A tryptophan on a strand of phosphoribosyl-AMP cyclohydrolase, with two loop arginines and a lysine nearby, marked the target site for a 74-residue helical minibinder. All structures were modelled, and the effects on binding are computed estimates that have not been tested by experiment.

Target sequence: MTSTPQPSRPSSLDAEIAARLKRSADGLVPAIAQQYDTGEVLMLGWMDDEALHRTLTTGRCTYWSRSRGEYWVKGDTSGHVQYVKSVALDCDADTVLVKVDQVGAACHTGAHTCFDADVLLKDGDSGVPAADQ

Starting binder sequence: GHHHPKYTREELRKKVEMAERMARDMLENGAGLADFNEFTDYYANVKVRLKELGDEELLRRNERMFEDYMRRRR

Backbone model:
Amino acid sequence: MTSTPQPSRPSSLDAEIAARLKRSADGLVPAIAQQYDTGEVLMLGWMDDEALHRTLTTGRCTYWSRSRGEYWVKGDTSGHVQYVKSVALDCDADTVLVKVDQVGAACHTGAHTCFDADVLLKDGDSGVPAADQ
Amino acid sequence: GHHHPKYTREELRKKVEMAERMARDMLENGAGLADFNEFTDYYANVKVRLKELGDEELLRRNERMFEDYMRRRR
């Protein structure tokens, strides 16, 4: 494979990483933020190449806004910032996992994560009692 | 410390209008989790700036927008 054209927006993303990414038609990959110490999944966002580059190089988890056409860093003004601990691609390189140090709630509803709001199935619903619950 | 506000009242009004457009678009067209996470962060940042400016009218407008969206998204 020869060098790949830059994505539609300018980016300094490492060329080997850029060549591996499997992006949507809009040039984006989904990014999952996970609390680095608890393993709790916090939220989902979109990244283009430059958002991933900034996430890899600045220590601040950075997303692309489809609706505003600009980059954003979670909690940059409010103080609920995501500090990057690690970044990984899934095996197909079509999803980014960012382990972050985030203090406080990820979801404005006050929930610890945005996935606590409407649980459809919880471990232990099989009728087998959990020994340590 | 006192600092001049990062945004003028006019600039913040435009940001409140952007948040209102984001909320309407999500209610009308459906929203994914990424859209919702972006919106709530944007709203929170605008709220901080409105408090710094001391504009109670725009702050109340932004708060009503957010409360209305959260009620209607259910």

The binder's second helix supplied most of the starting interface. Its Leu33 and Ala34 lay against target Leu44 and neighboring residues, while Asp35, Glu38 and Asp41 paired with target Arg66, Arg68 and Lys74, respectively. The latter two acids also rested on the tryptophan, Trp72. From the first helix, Met18 and Met22 reached target Arg68. Each variant was made from and compared with the current lead, the best design up to that point.

## Variant 1

A44E+V48I+R49M altered the second helix, where Ala44 grazed target Ser78, Val48 lay against Thr77 and Ser78, and Arg49 met Thr77. The modelled interface improved, and all three changes were carried forward.

Ile48 and Met49 kept their predecessors' partners, and Glu44 brushed target His108. Binder Met22 gained contact with target Ser67, while Phe36 left target Cys107, Glu38 lost its hydrogen bond to Ser67, and Asp41 stopped packing against Lys74 but kept the salt bridge. The nonpolar replacements may have covered the Thr77 methyl group better, although no change was tested alone.

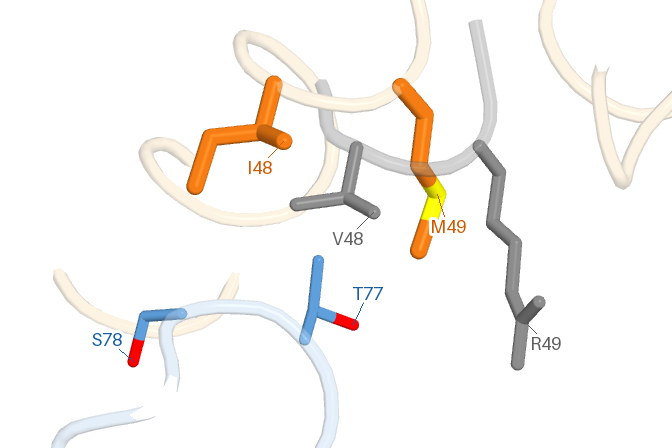
V48I+R49M beside target Thr77 and Ser78, with old side chains in gray, new ones in orange and target residues in blue. Only one of the repeated predictions is pictured each time, with dashes for its possible hydrogen bonds; a bond that most other predictions lack is treated as absent in the text.

## Variant 2

E38L+D41E replaced both binder acids on target Trp72. Glu38 had hydrogen-bonded to target Ser65 and paired with Arg68, and Asp41 had paired with Lys74. The combination was predicted to be strongly deleterious. The binder could not be placed reliably, plausibly because leucine can supply neither polar interaction of Glu38, though lengthening residue 41 may have contributed.

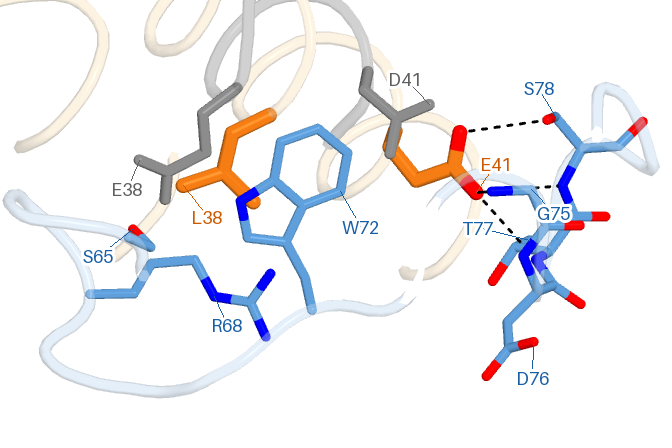
E38L+D41E among target residues including Ser65, Arg68 and Trp72.

## Variant 3

Binder Asp35 formed a salt bridge with target Arg66, and Phe36 leaned on target His108. Changing them through D35I+F36L was computed to be highly unfavorable. No dependable binding arrangement emerged, perhaps owing to loss of the charge pair, the aromatic contact or both.

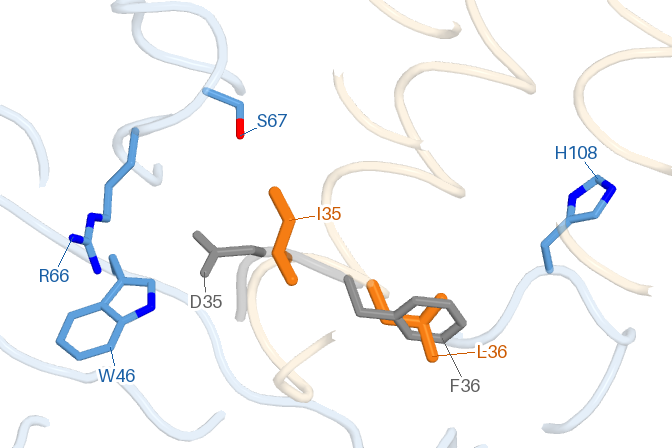
D35I+F36L with target Trp46, Arg66, Ser67 and His108.

## Variant 4

N37L+Y42E+M70L spanned two binder helices. Asn37 had touched target Met43 and hydrogen-bonded to the Leu44 backbone, Tyr42 had rested on Arg68, and third-helix Met70 had skimmed His108. The modelled interface deteriorated sharply, leaving the binder's position uncertain. Leucine lacks the amide that bonded to the target strand, which offered one possible explanation.

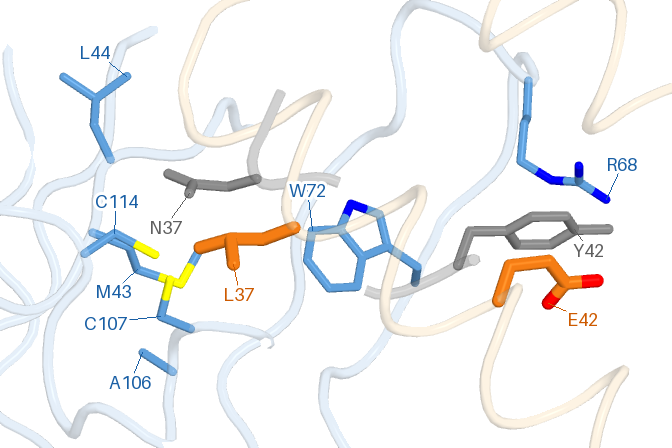
N37L+Y42E near target Met43, Leu44, Arg68 and Trp72.

## Variant 5

E38V alone changed the binder glutamate that engaged target Ser65, Arg68 and Trp72. It was predicted to be severely deleterious, and no trustworthy complex resulted. This isolated position 38 as sensitive, probably because valine offers neither a negative charge nor a side-chain hydrogen-bond acceptor.

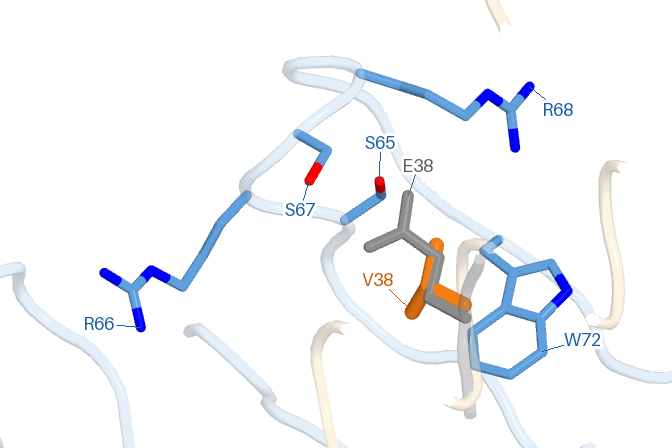
E38V with target Ser65, Arg66, Ser67, Arg68 and Trp72.

## Variant 6

A34V+F66N changed binder Ala34, which nestled against target Leu44, Gly45 and Trp46, and third-helix Phe66, which contacted His108. The pair was computed to be very unfavorable, with no well-defined docking. Valine may have crowded the strand, while asparagine removed an aromatic surface.

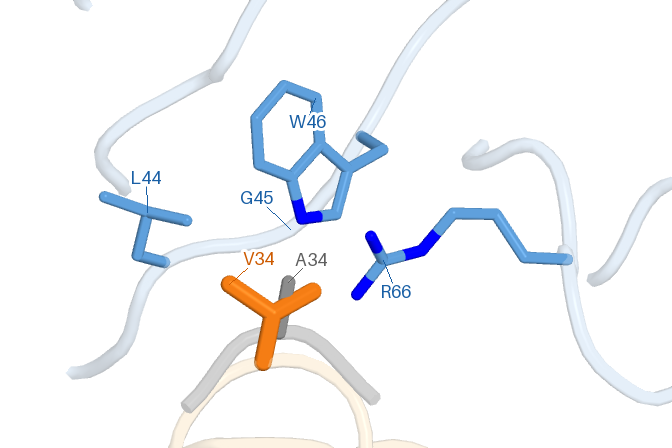
A34V beside target Leu44, Gly45, Trp46 and Arg66.

## Variant 7

In D35F+E38W, aromatic residues replaced the binder acids paired with target Arg66 and Arg68. A large deterioration of the modelled interface followed. New contacts could not be assigned reliably, but bulky neutral rings probably substituted poorly for the salt bridges.

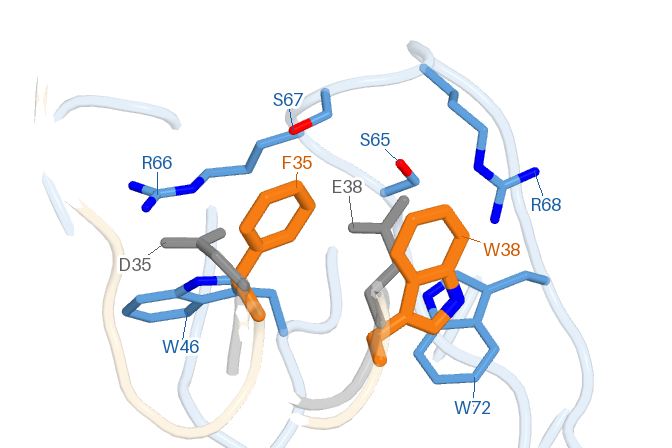
D35F+E38W laid onto the earlier design's pose, near target Trp46, Arg66, Arg68 and Trp72.

## Variant 8

A34G+N37L+E44L altered binder Ala34 and Asn37, both on the target strand around Leu44, and Glu44, which lightly touched His108. The set was predicted to be strongly deleterious, and the binding geometry was unresolved. Leucine again removed the Asn37 hydrogen-bonding group, and glycine may have reduced packing and loosened the helix.

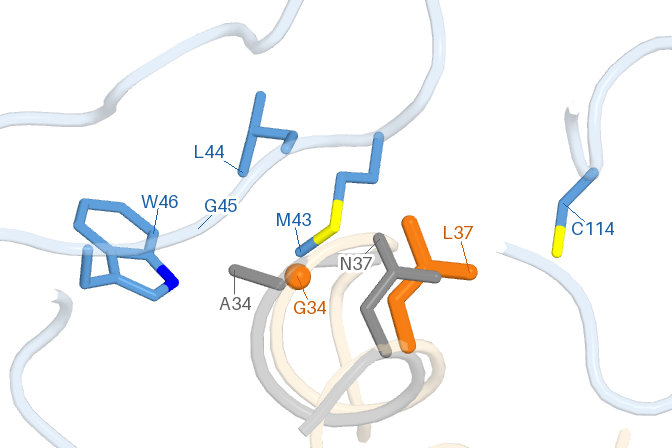
A34G+N37L with target Met43, Leu44, Gly45, Trp46 and Cys114.

## Variant 9

R73P replaced a third-helix binder arginine that had no persistent target contact. The change was predicted to be neutral and was not retained. Proline likewise made no lasting contact, and its tendency to break helices presumably mattered little so near the chain's end.

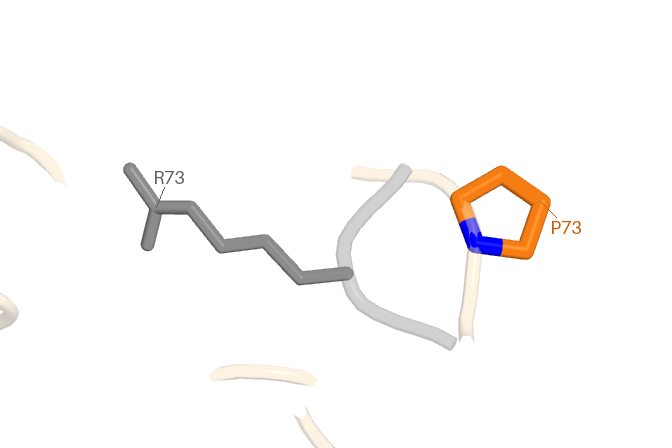
R73P with the old binder laid onto the new pose and no target residue close enough to draw.

## Variant 10

D35E lengthened the binder acid paired with target Arg66. The modelled interface scarcely improved or deteriorated, so the current lead kept Asp35. Glu35 preserved the salt bridge and hydrogen-bonded to target Trp46, suggesting that charge mattered more than length here.

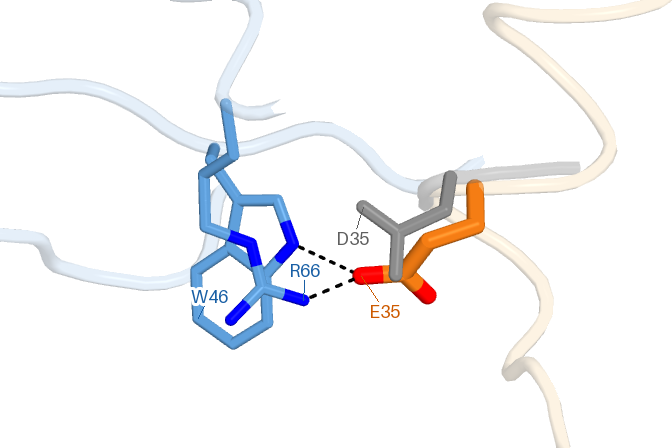
D35E beside target Trp46 and Arg66.

## Variant 11

N62L changed an asparagine in the binder's third helix that did not steadily engage the target. It was computed to be favorable and entered the current lead. Leu62 had no regular target partner either, so the contacts did not explain the gain. Leucine's greater helix propensity may have stabilized the binder itself.

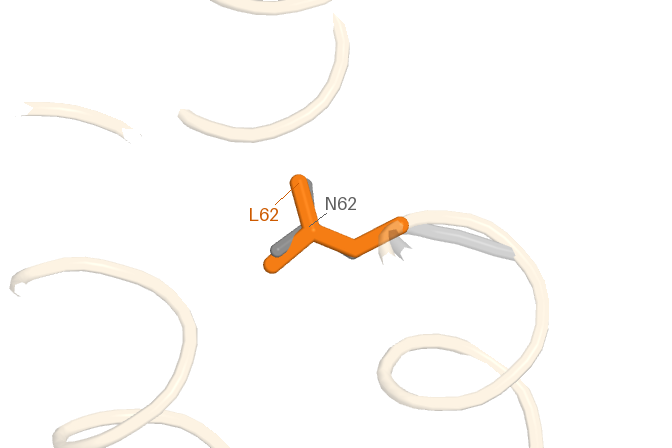
N62L, with no target residue near enough to be shown.

## Variant 12

A34F+E38K enlarged the binder alanine on target Leu44, Gly45 and Trp46 and reversed the charge facing Arg68. The result was computed to be highly unfavorable. The binder docked differently, with Phe34 lacking a stable partner and Lys38 touching target Thr38 and forming a salt bridge with Glu40. Crowding at the strand and repulsion from Arg68 could both have displaced it.

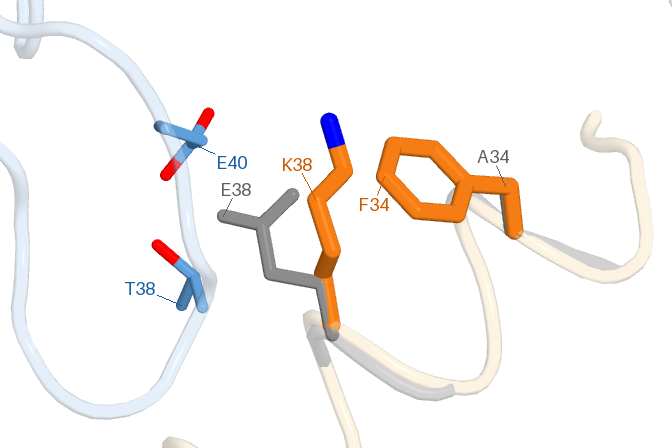
A34F+E38K with target Thr38 and Glu40, the old binder laid onto the new pose.

## Variant 13

L33F+D41N+Y42F changed three binder residues: Leu33 on target Leu44 and Phe115, Asp41 on Trp72 and Lys74, and Tyr42 on Arg68. The modelled interface deteriorated greatly.

Phe33 additionally reached target Met43 and Cys114, and Phe42 stayed on Arg68. Asn41 kept Trp72 but lost the Lys74 salt bridge, and binder Met49 left target Thr77. The missing charge was a plausible cause, though not an isolated one, and the wider contact of Phe33 did not rescue the variant.

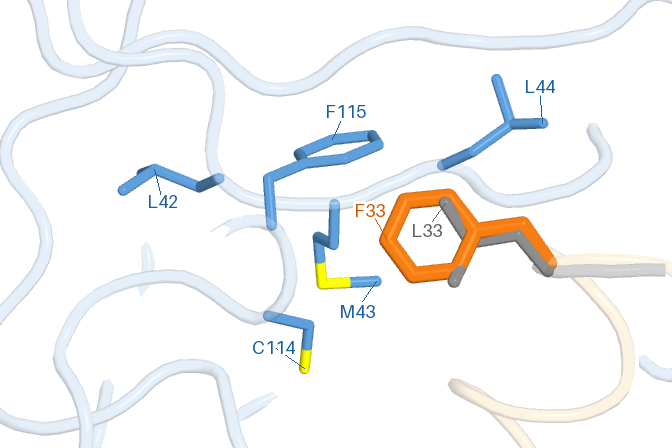
L33F among target Leu42, Met43, Leu44, Cys114 and Phe115.

## Variant 14

A34V, now alone, enlarged the binder residue lying on target Leu44, Gly45 and Trp46. It was predicted to be strongly deleterious. Val34 retained those partners, but binder Leu33 lost its packing against Leu44, and Asn37 lost its hydrogen bond to that residue's backbone. The extra bulk apparently propped the helix away from the strand.

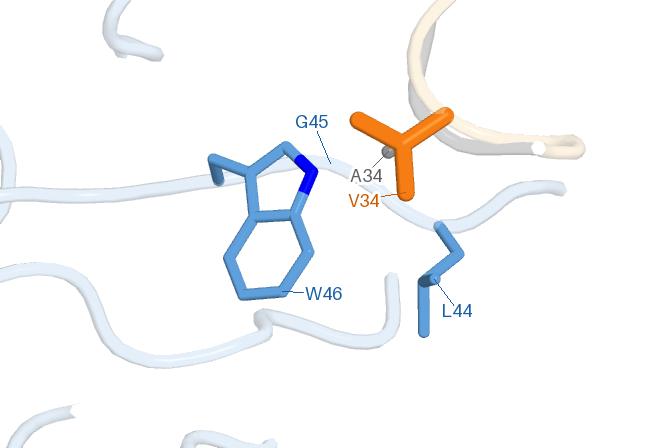
A34V against target Leu44, Gly45 and Trp46.

## Variant 15

E38L+I48T removed the binder acid at target Ser65, Arg68 and Trp72 and placed a polar residue where Ile48 met Thr77 and Ser78. Together, the changes were computed to be very unfavorable. No reliable placement was found, as with earlier neutral replacements of Glu38, which implicated the lost carboxylate without excluding I48T.

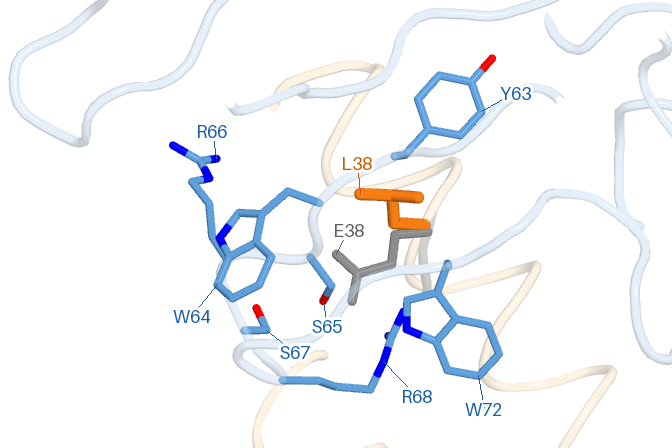
E38L among target residues including Ser65, Arg68 and Trp72.

## Variant 16

E38D+E67R shortened the binder acid contacting target Ser65, Arg68 and Trp72 and reversed the charge of third-helix Glu67, which had no consistent target contact. The pair was predicted to be beneficial, and both changes joined the current lead.

Asp38 preserved the hydrogen bond, salt bridge and packing, Arg67 found no steady partner, and binder Met49 lost contact with target Thr77. A shorter acid may have made the same interactions at a lower cost in flexibility, but an indirect contribution from Arg67 remained possible.

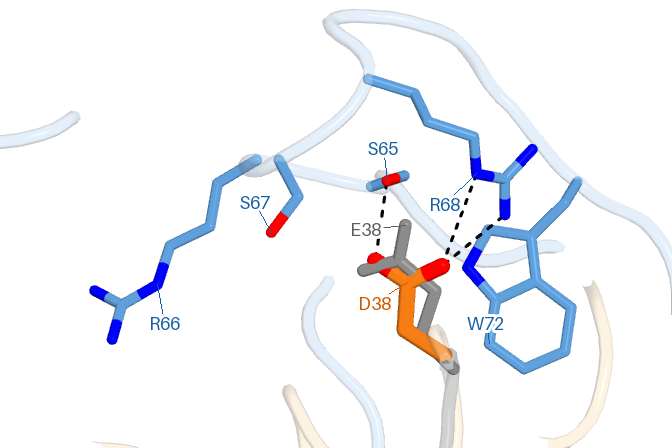
E38D with target Ser65, Arg66, Ser67, Arg68 and Trp72.

## Variant 17

Y42M exchanged the binder tyrosine resting on target Arg68 for methionine. The modelled interface deteriorated, and Tyr42 was kept. Met42 still touched Arg68, and binder Asp38 gained a backbone hydrogen bond to that arginine, so no lost contact accounted for the result. A flat ring may support the arginine better than a flexible chain does.

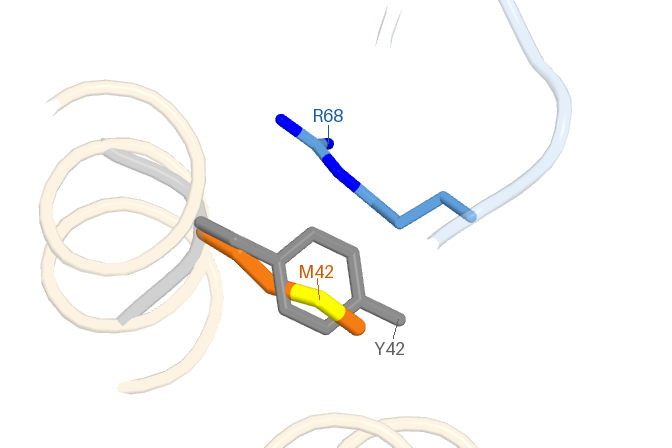
Y42M beside target Arg68, with the old binder laid onto the new pose.

## Final design and target preferences

Variant 16 was the best design overall. It carried E38D+A44E+V48I+R49M+N62L+E67R and was computed to be far more favorable than the start.

Final binder sequence: GHHHPKYTREELRKKVEMAERMARDMLENGAGLADFNDFTDYYENVKIMLKELGDEELLRRLERMFRDYMRRRR

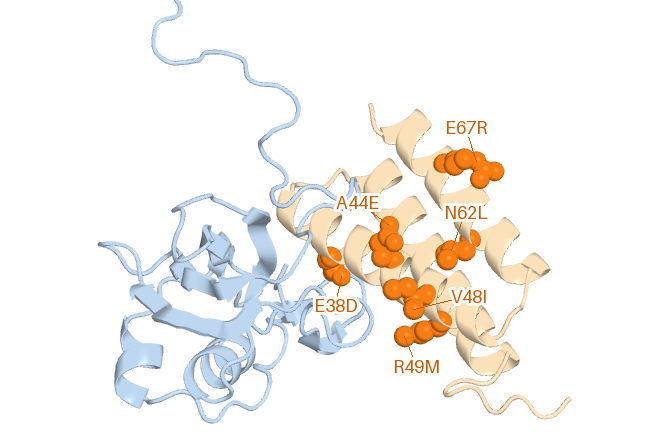
The final complex, with the target in pale blue, the binder in pale orange and side chains differing from the start as orange spheres.

The predictions favored a helix presenting acids at binder positions 35, 38 and 41 to target Arg66, Arg68 and Lys74. Either acid served at 35. Position 38, which also engaged target Ser65 and Trp72, was aspartate in the best design, and every variant without an acid there fared far worse. Alanine at 34 appeared to let the helix sit close to the target strand, with binder Leu33 against Leu44 and Phe115, and Asn37 bonded to the Leu44 backbone. Evidence for Asn37 and for the charges at 35 and 41 came from contacts and combined changes.

Around this core, the models preferred tyrosine to methionine at binder position 42, and retained Met18 and Met22 on target Arg68, Phe36 and Thr40 on His108, and Asn45 and Ile48 at Thr77. Binder Leu62 was predicted to help from outside the interface. The predictions argued against added bulk at 34 and against trading the central polar residues for nonpolar or oppositely charged ones.